# Mutating a helical minibinder against MraZ

The target is the transcriptional regulator MraZ: MFIGEYQHSLDSKNRIIVPSKLREGLGEKFIISKGLDGCLYAYPIDEWQKFEEKLKNLPLTNRDARAFVRFFVAGATEVETDKQGRGLIPANLREYAGIEKEIVTIGALNKVEIWSKEKWESYNESDIDFDSIADKMGDLGI

The starting binder has 73 residues: MNEELKNMALRVAEEAYENDEDLAYEIALMIAESILTPGQLRRMFRIIRRSGRDPAETLMEILEEVLERMESQ

Computed backbone of the complex, before any changes:
């Protein structure tokens, strides 16, 4: 289980230094893929295998299902870390996430999220009126 | 904001629900985690628990409303 927020930077070789509290859970090898909101997801190998197996059960005759699977799988890559927990983030994934140097790493229970610091700060400025949504759900008997 | 991707993901969850309720829930939860703060997520789980309804179906209904409001802003 991954928890916490860690603000740090890539090194000069575009490697993430995995926060020490997350290293045991991620392992020496993990899968990094695109995330839904312009971030990256990092999965332990076993969590990725579970997710991938479930994706295979989607009805691939459906266009949306194919696009969804392609979104996660086409850019997914294995990252191997060294003794200091450093692993290279590939250029295509850095471009997708807008990552240059400053990053925020987030524990998200079964996976880790990696954000550019700029996008993370912008994301937290979103104004979703969840109280109004909760009220509407109450009106619907929820 | 990648709202089209999230709406596509919600449609995938709704389709998956017919044959794999656990997968539908996992996809819906992934969408929720991409939009909501930790505090909002806790309130969402409380709503789902208090409803007494199927968790995946309830979560997808909540997400339909969330995404609709994000589009109208």
């Amino acid at each position: 289980m991954f928890i916490g927020e860690y603000q740090h930077s890539l090194d000069s070789k575009n490697r993430i230094i995995v926060p020490s509290k997350l290293r045991e859970g991620l392992g020496e090898k993990f899968i990094i893929s695109k995330g839904l909101d312009g971030c990256l997801y990092a999965y332990p190998i076993d969590e990725w295998q579970k997710f991938e197996e479930k994706l295979k059960n989607l009805p691939l005759t459906n266009r949306d299902a194919r696009a969804f699977v392609r979104f996660f799988v086409a850019g997914a890559t294995e990252v191997e870390t060294d003794k200091q927990g450093r692993g290279l983030i590939p250029a295509n994934l850095r471009e997708y996430a807008g990552i240059e140097k400053e990053i925020v790493t987030i524990g998200a229970l079964n996976k880790v999220e990696i954000w550019s610091k700029e996008k993370w700060e912008s994301y937290n400025e979103s104004d979703i009126d969840f109280d109004s949504i909760a009220d509407k759900m109450g009106d619907l008997g929820i | 904001m990648n709202e089209e991707l999230k709406n596509m993901a919600l449609r995938v969850a709704e389709e998956a629900y017919e044959n794999d309720e656990d997968l539908a829930y996992e996809i819906a939860l992934m969408i929720a985690e991409s939009i909501l703060t930790p505090g909002q997520l806790r309130r969402m789980f409380r709503i789902i628990r208090r409803s007494g309804r199927d968790p995946a179906e309830t979560l997808m209904e909540i997400l339909e409303e969330v995404l609709e409001r994000m589009e109208s802003q």

All structures here are computer models of the binder with its target, and every outcome is predicted from them rather than measured.

The site has two parts. Binder helices 1 and 2 cover a hydrophobic patch formed by target Leu36, Phe51, Leu58, Phe68, Phe71 and Phe72, bordered by the charged Asp37, Lys54, Asp64 and Lys111. Binder helices 3 and 4 meet the target's C-terminal stretch, including Ile128, Phe130, Ile133 and Met137.

Each design is made from the baseline, the best sequence so far, and compared with it. The starting binder is the first baseline.

## Design 1: A9L and M30K

Binder Ala9, in helix 1, rests against target Phe68, while Met30, in helix 2, touches target Tyr41, Phe51 and Phe72. Together the mutations are predicted to destabilize the complex severely, and both are dropped. The model cannot place this binder reliably. Crowding at position 9 and a buried charge at position 30 are plausible causes that this design cannot separate.

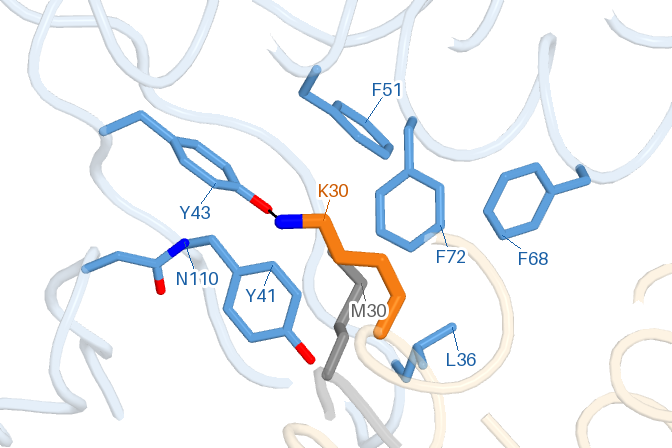
M30K near target Tyr41, Phe51 and Phe72, with the old side chain gray, the new one orange and target residues blue. Throughout, dashed lines are the polar contacts of just the one model drawn; the description keeps to bonds found in a majority of the models.

## Design 2: E15R and I47T

Binder Glu15, in helix 1, touches target Pro59 and hydrogen-bonds to Asn62; binder Ile47, in helix 3, lies against target Phe130 and Ala134. Predicted binding hardly changes, so the baseline stays. Arg15 leans on Pro59 and Asn62, while Thr47 only grazes target Ala134 and Met137. Binder Met44 and Ile62 now reach Phe130, perhaps compensating.

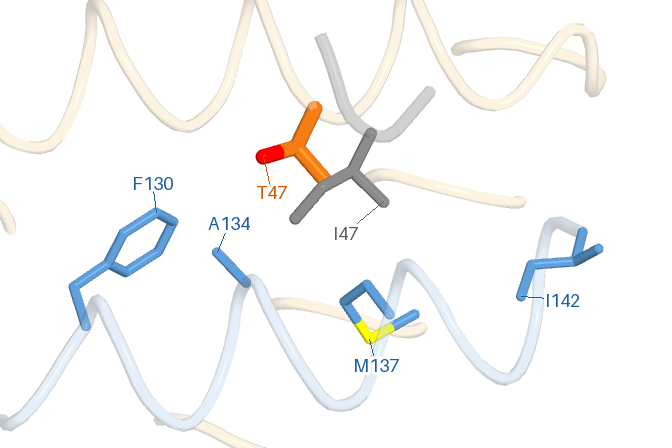
I47T beside target Phe130, Ala134 and Met137.

## Design 3: V12L

Binder Val12, in helix 1, sits among target Leu58, Asp64 and Phe68. The leucine variant is a poorer predicted binder and is set aside. No dependable binding arrangement emerges, so we can only infer that the space suits valine better than a longer side chain.

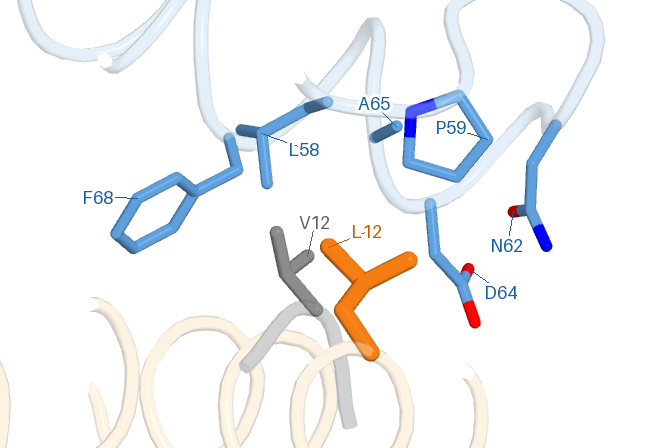
V12L among target Leu58, Asp64 and Phe68.

## Design 4: A9L

Binder Ala9, which faces target Phe68, now changes alone. The result is expected to be a weaker binder and is not kept. Its placement is uncertain, but leucine may be too bulky for such a close approach. The loss is smaller than in design 1, suggesting that M30K adds harm there.

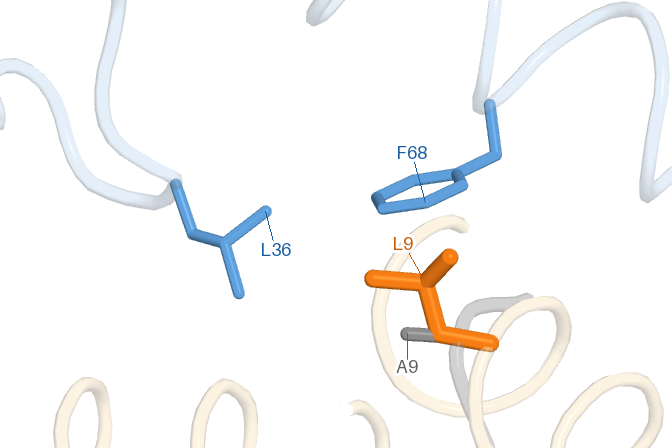
A9L with target Leu36 and Phe68.

## Design 5: E15Q

This mutation removes the charge from binder Glu15, beside target Pro59 and Asn62. The complex is predicted to be about as stable as before, and the baseline stands. Gln15 retains the hydrogen bond to Asn62 but loses the Pro59 contact. The negative charge seems dispensable.

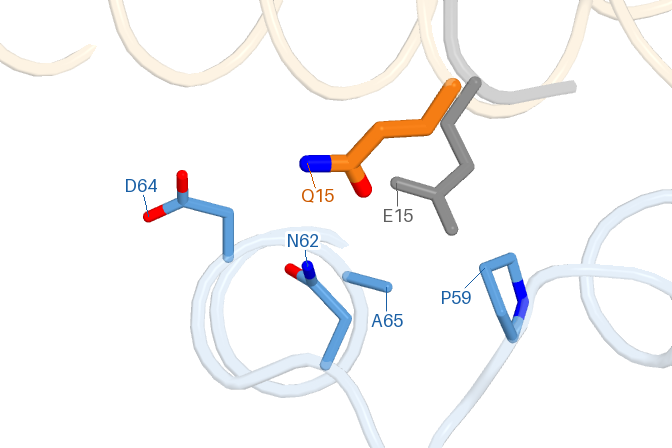
E15Q next to target Pro59 and Asn62.

## Design 6: E4D and S34A

Binder Glu4, in helix 1, has no consistent partner on the target; Ser34, in helix 2, makes a backbone hydrogen bond to target Tyr123. The pair leaves predicted binding level, and neither is kept. Ala34 preserves that bond, which needs no serine hydroxyl, and touches target Leu36. Binder Ile35 loses its backbone bond to Tyr123, and Ile47 its contact with target Phe130, so gains and losses may cancel.

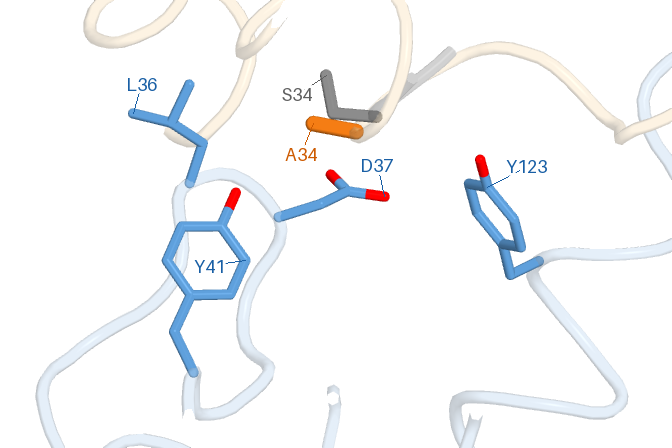
S34A near target Leu36 and Tyr123.

## Design 7: M1H and L23F

Binder Met1, at the N-terminus, makes no lasting contact, while Leu23, in helix 2, touches target Lys54 and Leu58. This design is a far better predicted binder and becomes the baseline, carrying both mutations forward.

His1 also lacks a steady partner, but Phe23 keeps leucine's contacts and adds target Phe51. The salt bridge to Lys54 passes from binder Glu26 to Asp20. Binder Thr37 gains target Asn124 and Ser126, while binder Ser34 and Ile35 lose their backbone bonds to target Tyr123. An aromatic ring filling the hydrophobic patch more fully is the likely explanation, though the mutations are not tested separately.

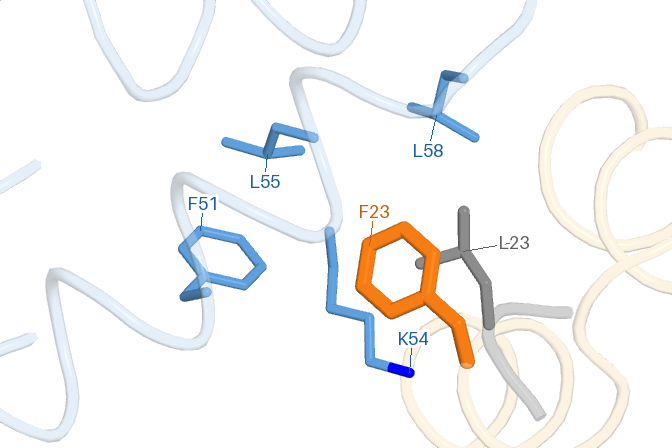
L23F with target Phe51, Lys54, Leu55 and Leu58.

## Design 8: E33V and E65A

Binder Glu33, in helix 2, makes a backbone hydrogen bond to target Tyr123 and lies near the similarly charged Glu113. Binder Glu65, in helix 4, touches target Ile133 and Met137 and forms a salt bridge with Lys136. The changes are predicted to destabilize the complex and are discarded. Val33 keeps the backbone bond, but Ala65 merely brushes Ile133 and Met137. Losing the salt bridge and packing may outweigh any relief of repulsion, although either mutation could be responsible.

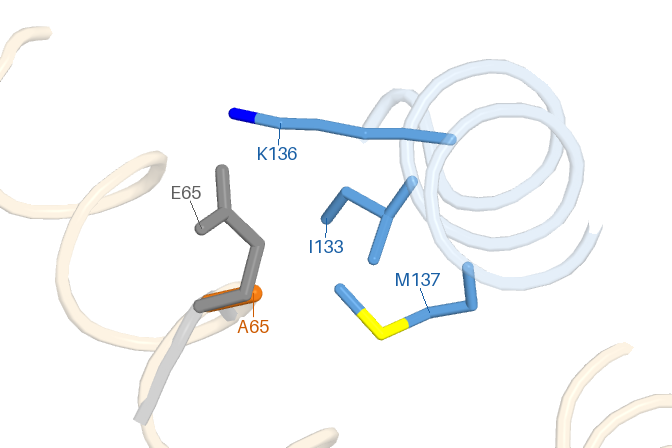
E65A facing target Ile133, Lys136 and Met137.

## Design 9: R69Q

Binder Arg69, in helix 4, hydrogen-bonds to target Ser132, touches Ile133 and sits near the positive Lys136. Predicted binding is essentially unchanged, so arginine stays. Gln69 turns to target Ile128 and Asp129, bonding to the latter's backbone. This looks like an even exchange of contacts.

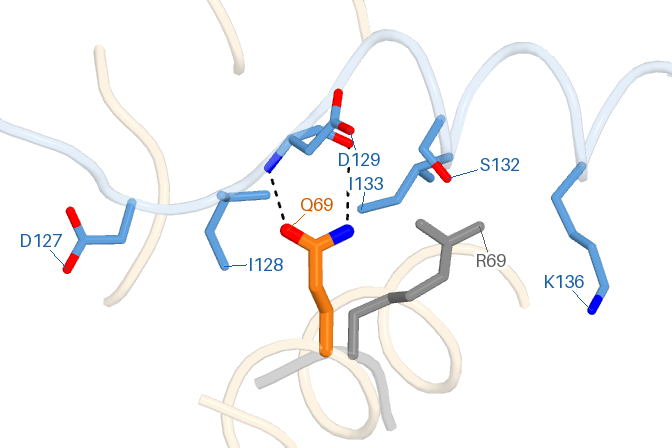
R69Q near target Ile128, Asp129, Ser132 and Lys136.

## Design 10: F23N

Binder Phe23 lies against target Phe51, Lys54 and Leu58. With asparagine there, the design is expected to be a weaker binder, and phenylalanine is retained. Asn23 instead hydrogen-bonds to the backbone of target Asn57. The binder shifts, separating its Met8 from target Phe68 and its Val12 from target Leu58. A hydrophobic residue at position 23 probably helps seat helix 1 as well.

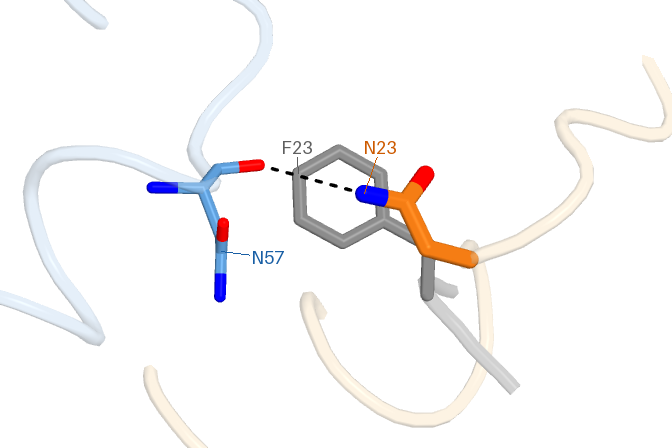
F23N with target Asn57, the old binder overlaid on the new pose.

## Design 11: M70L

Binder Met70, in helix 4, touches target Ile128. The variant is a comparable predicted binder and is not adopted. Leu70 makes the same contact, suggesting that either hydrophobic side chain serves.

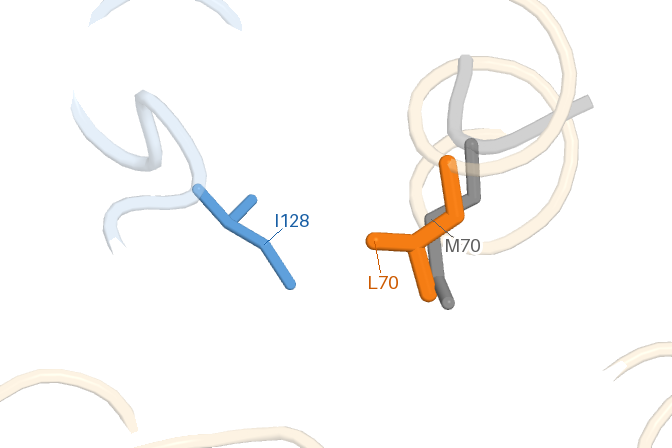
M70L beside target Ile128.

## Design 12: E61M

Binder Glu61, also in helix 4, rests against target Ile142. The mutation has little predicted effect, leaving the baseline in place. Met61 still meets Ile142, and binder Arg69 adds packing against target Ser132. Extra hydrophobicity apparently offers little here.

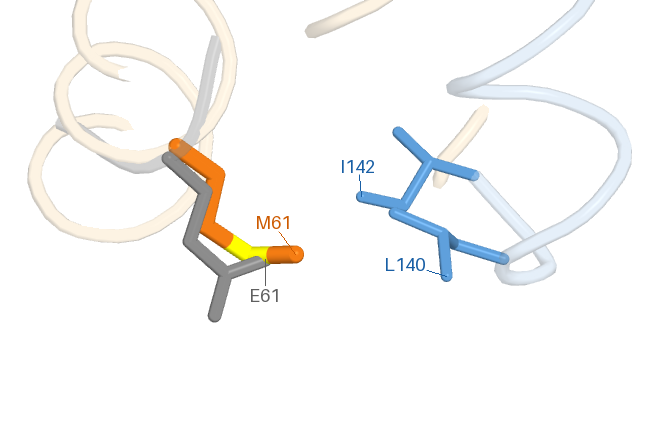
E61M with target Leu140 and Ile142.

## Design 13: E15L

In the current baseline, binder Glu15 touches only target Pro59. Leucine is predicted to stabilize the complex, and E15L joins the baseline. Leu15 lies against both Pro59 and Asn62, although binder Thr37 loses target Asn124 and Ser126. Arginine reaches the same pair in design 2 and glutamine removes the charge in design 5, both without gain. Leucine's nonpolar surface may therefore be what counts, though those designs use an earlier baseline.

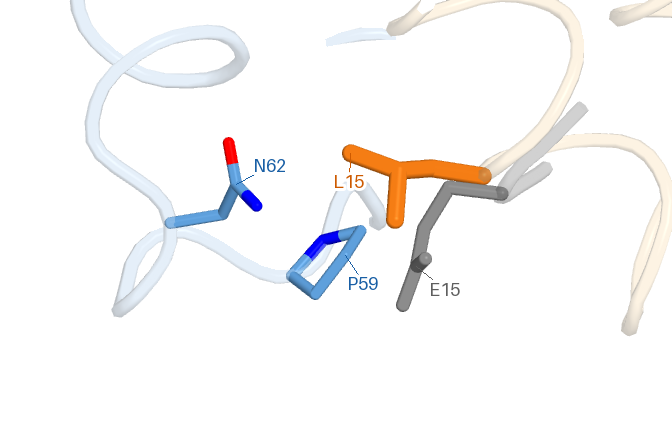
E15L alongside target Pro59 and Asn62.

## Design 14: R69Q

With Leu15 in place, binder Arg69 still bonds to target Ser132 and touches Ile133. Glutamine again leaves predicted stability about the same and is not kept. It moves to target Ile128 and Asp129, while binder Ile35 and Leu36 also reach Ile128. Added contacts need not mean stronger predicted binding.

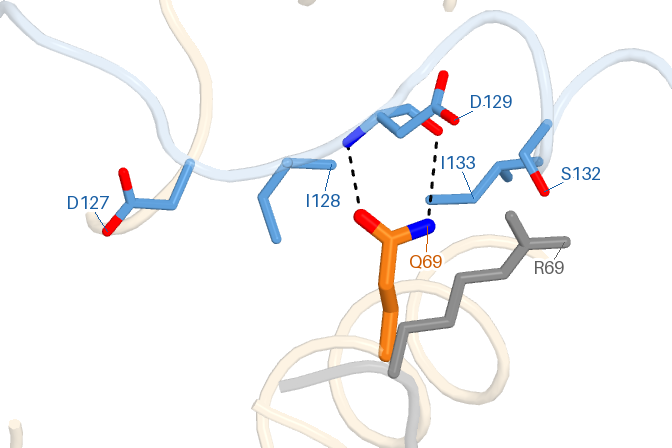
R69Q among target Ile128, Asp129, Ser132 and Ile133.

## Design 15: M30Q

Binder Met30 sits against target Tyr41 and Phe51. Replacing it gives a poorer predicted binder, so methionine remains. Gln30 makes only glancing contact with these rings and their neighbors. Its amide is probably ill suited to this largely nonpolar pocket, which also fits the apparent cost of lysine in design 1.

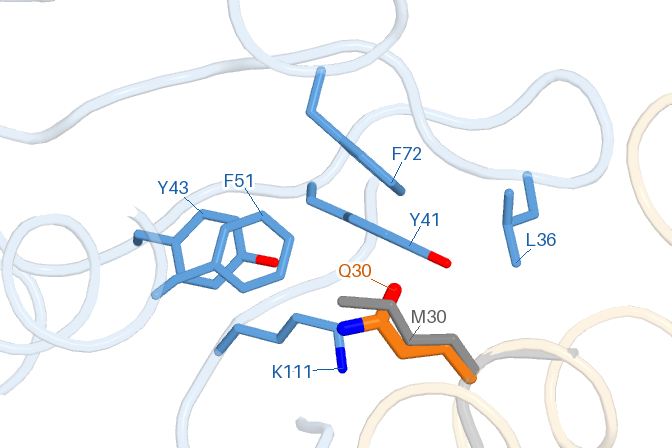
M30Q surrounded by target Tyr41, Tyr43, Phe51 and Phe72.

## Design 16: K6L

Binder Lys6, in helix 1, lies against target Asp37 and forms a salt bridge with it. The leucine variant is expected to be a stronger binder and becomes the baseline. Leu6 only skims target Leu36, which hardly explains the gain. However, binder His1 now hydrogen-bonds to Asp37, and binder Asn2 adds a backbone bond to it. Removing lysine may let the N-terminus settle there.

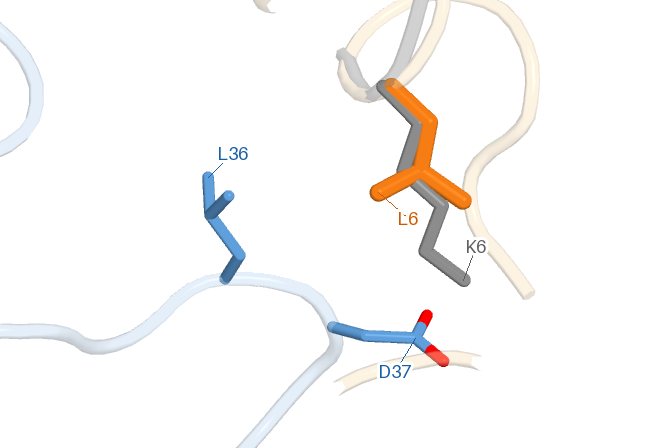
K6L near target Leu36 and Asp37.

## Design 17: R69Q

In the Leu6 baseline, binder Arg69 has the same partners, target Ser132 and Ile133. Predicted binding holds steady, and the mutation is left out. Gln69 again touches target Ile128 and bonds to the Asp129 backbone, so the two arrangements appear interchangeable.

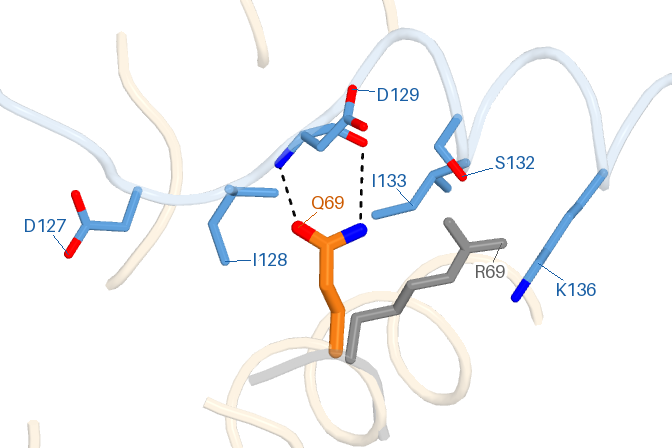
R69Q with target Ile128, Asp129, Ser132 and Ile133.

## The resulting binder: M1H, K6L, E15L and L23F

The best overall is design 16: HNEELLNMALRVAELAYENDEDFAYEIALMIAESILTPGQLRRMFRIIRRSGRDPAETLMEILEEVLERMESQ

It is a far better predicted binder than the starting sequence, and its interface is modeled with confidence.

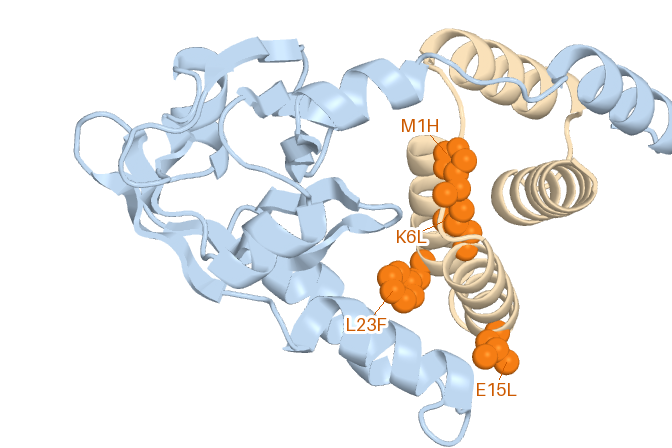
The whole final complex, with the target pale blue, the binder pale orange and the side chains that differ from the start as orange spheres.

## What MraZ wants from a binder

The predictions favor a closely fitted hydrophobic face on helices 1 and 2. Binder position 23 suits a large nonpolar residue, with phenylalanine reaching target Phe51 and Leu58, and position 30 suits methionine against target Tyr41 and Phe51. Polar replacements fare worse at both. Near target Phe68, binder Ala9 and Val12 are best kept compact, since leucine at either weakens predicted binding.

At the edges, the models prefer leucine at binder position 15, against target Pro59 and Asn62, and at position 6, at least when binder His1 and Asn2 can engage target Asp37.

Helices 3 and 4 cover target Phe130, Ile133 and Met137, and tolerate the substitutions tried at binder positions 47, 61, 69 and 70 without benefit. The predictions favor keeping binder Glu33 and Glu65, which pair with target Lys111 and Lys136, over replacing both with small nonpolar residues.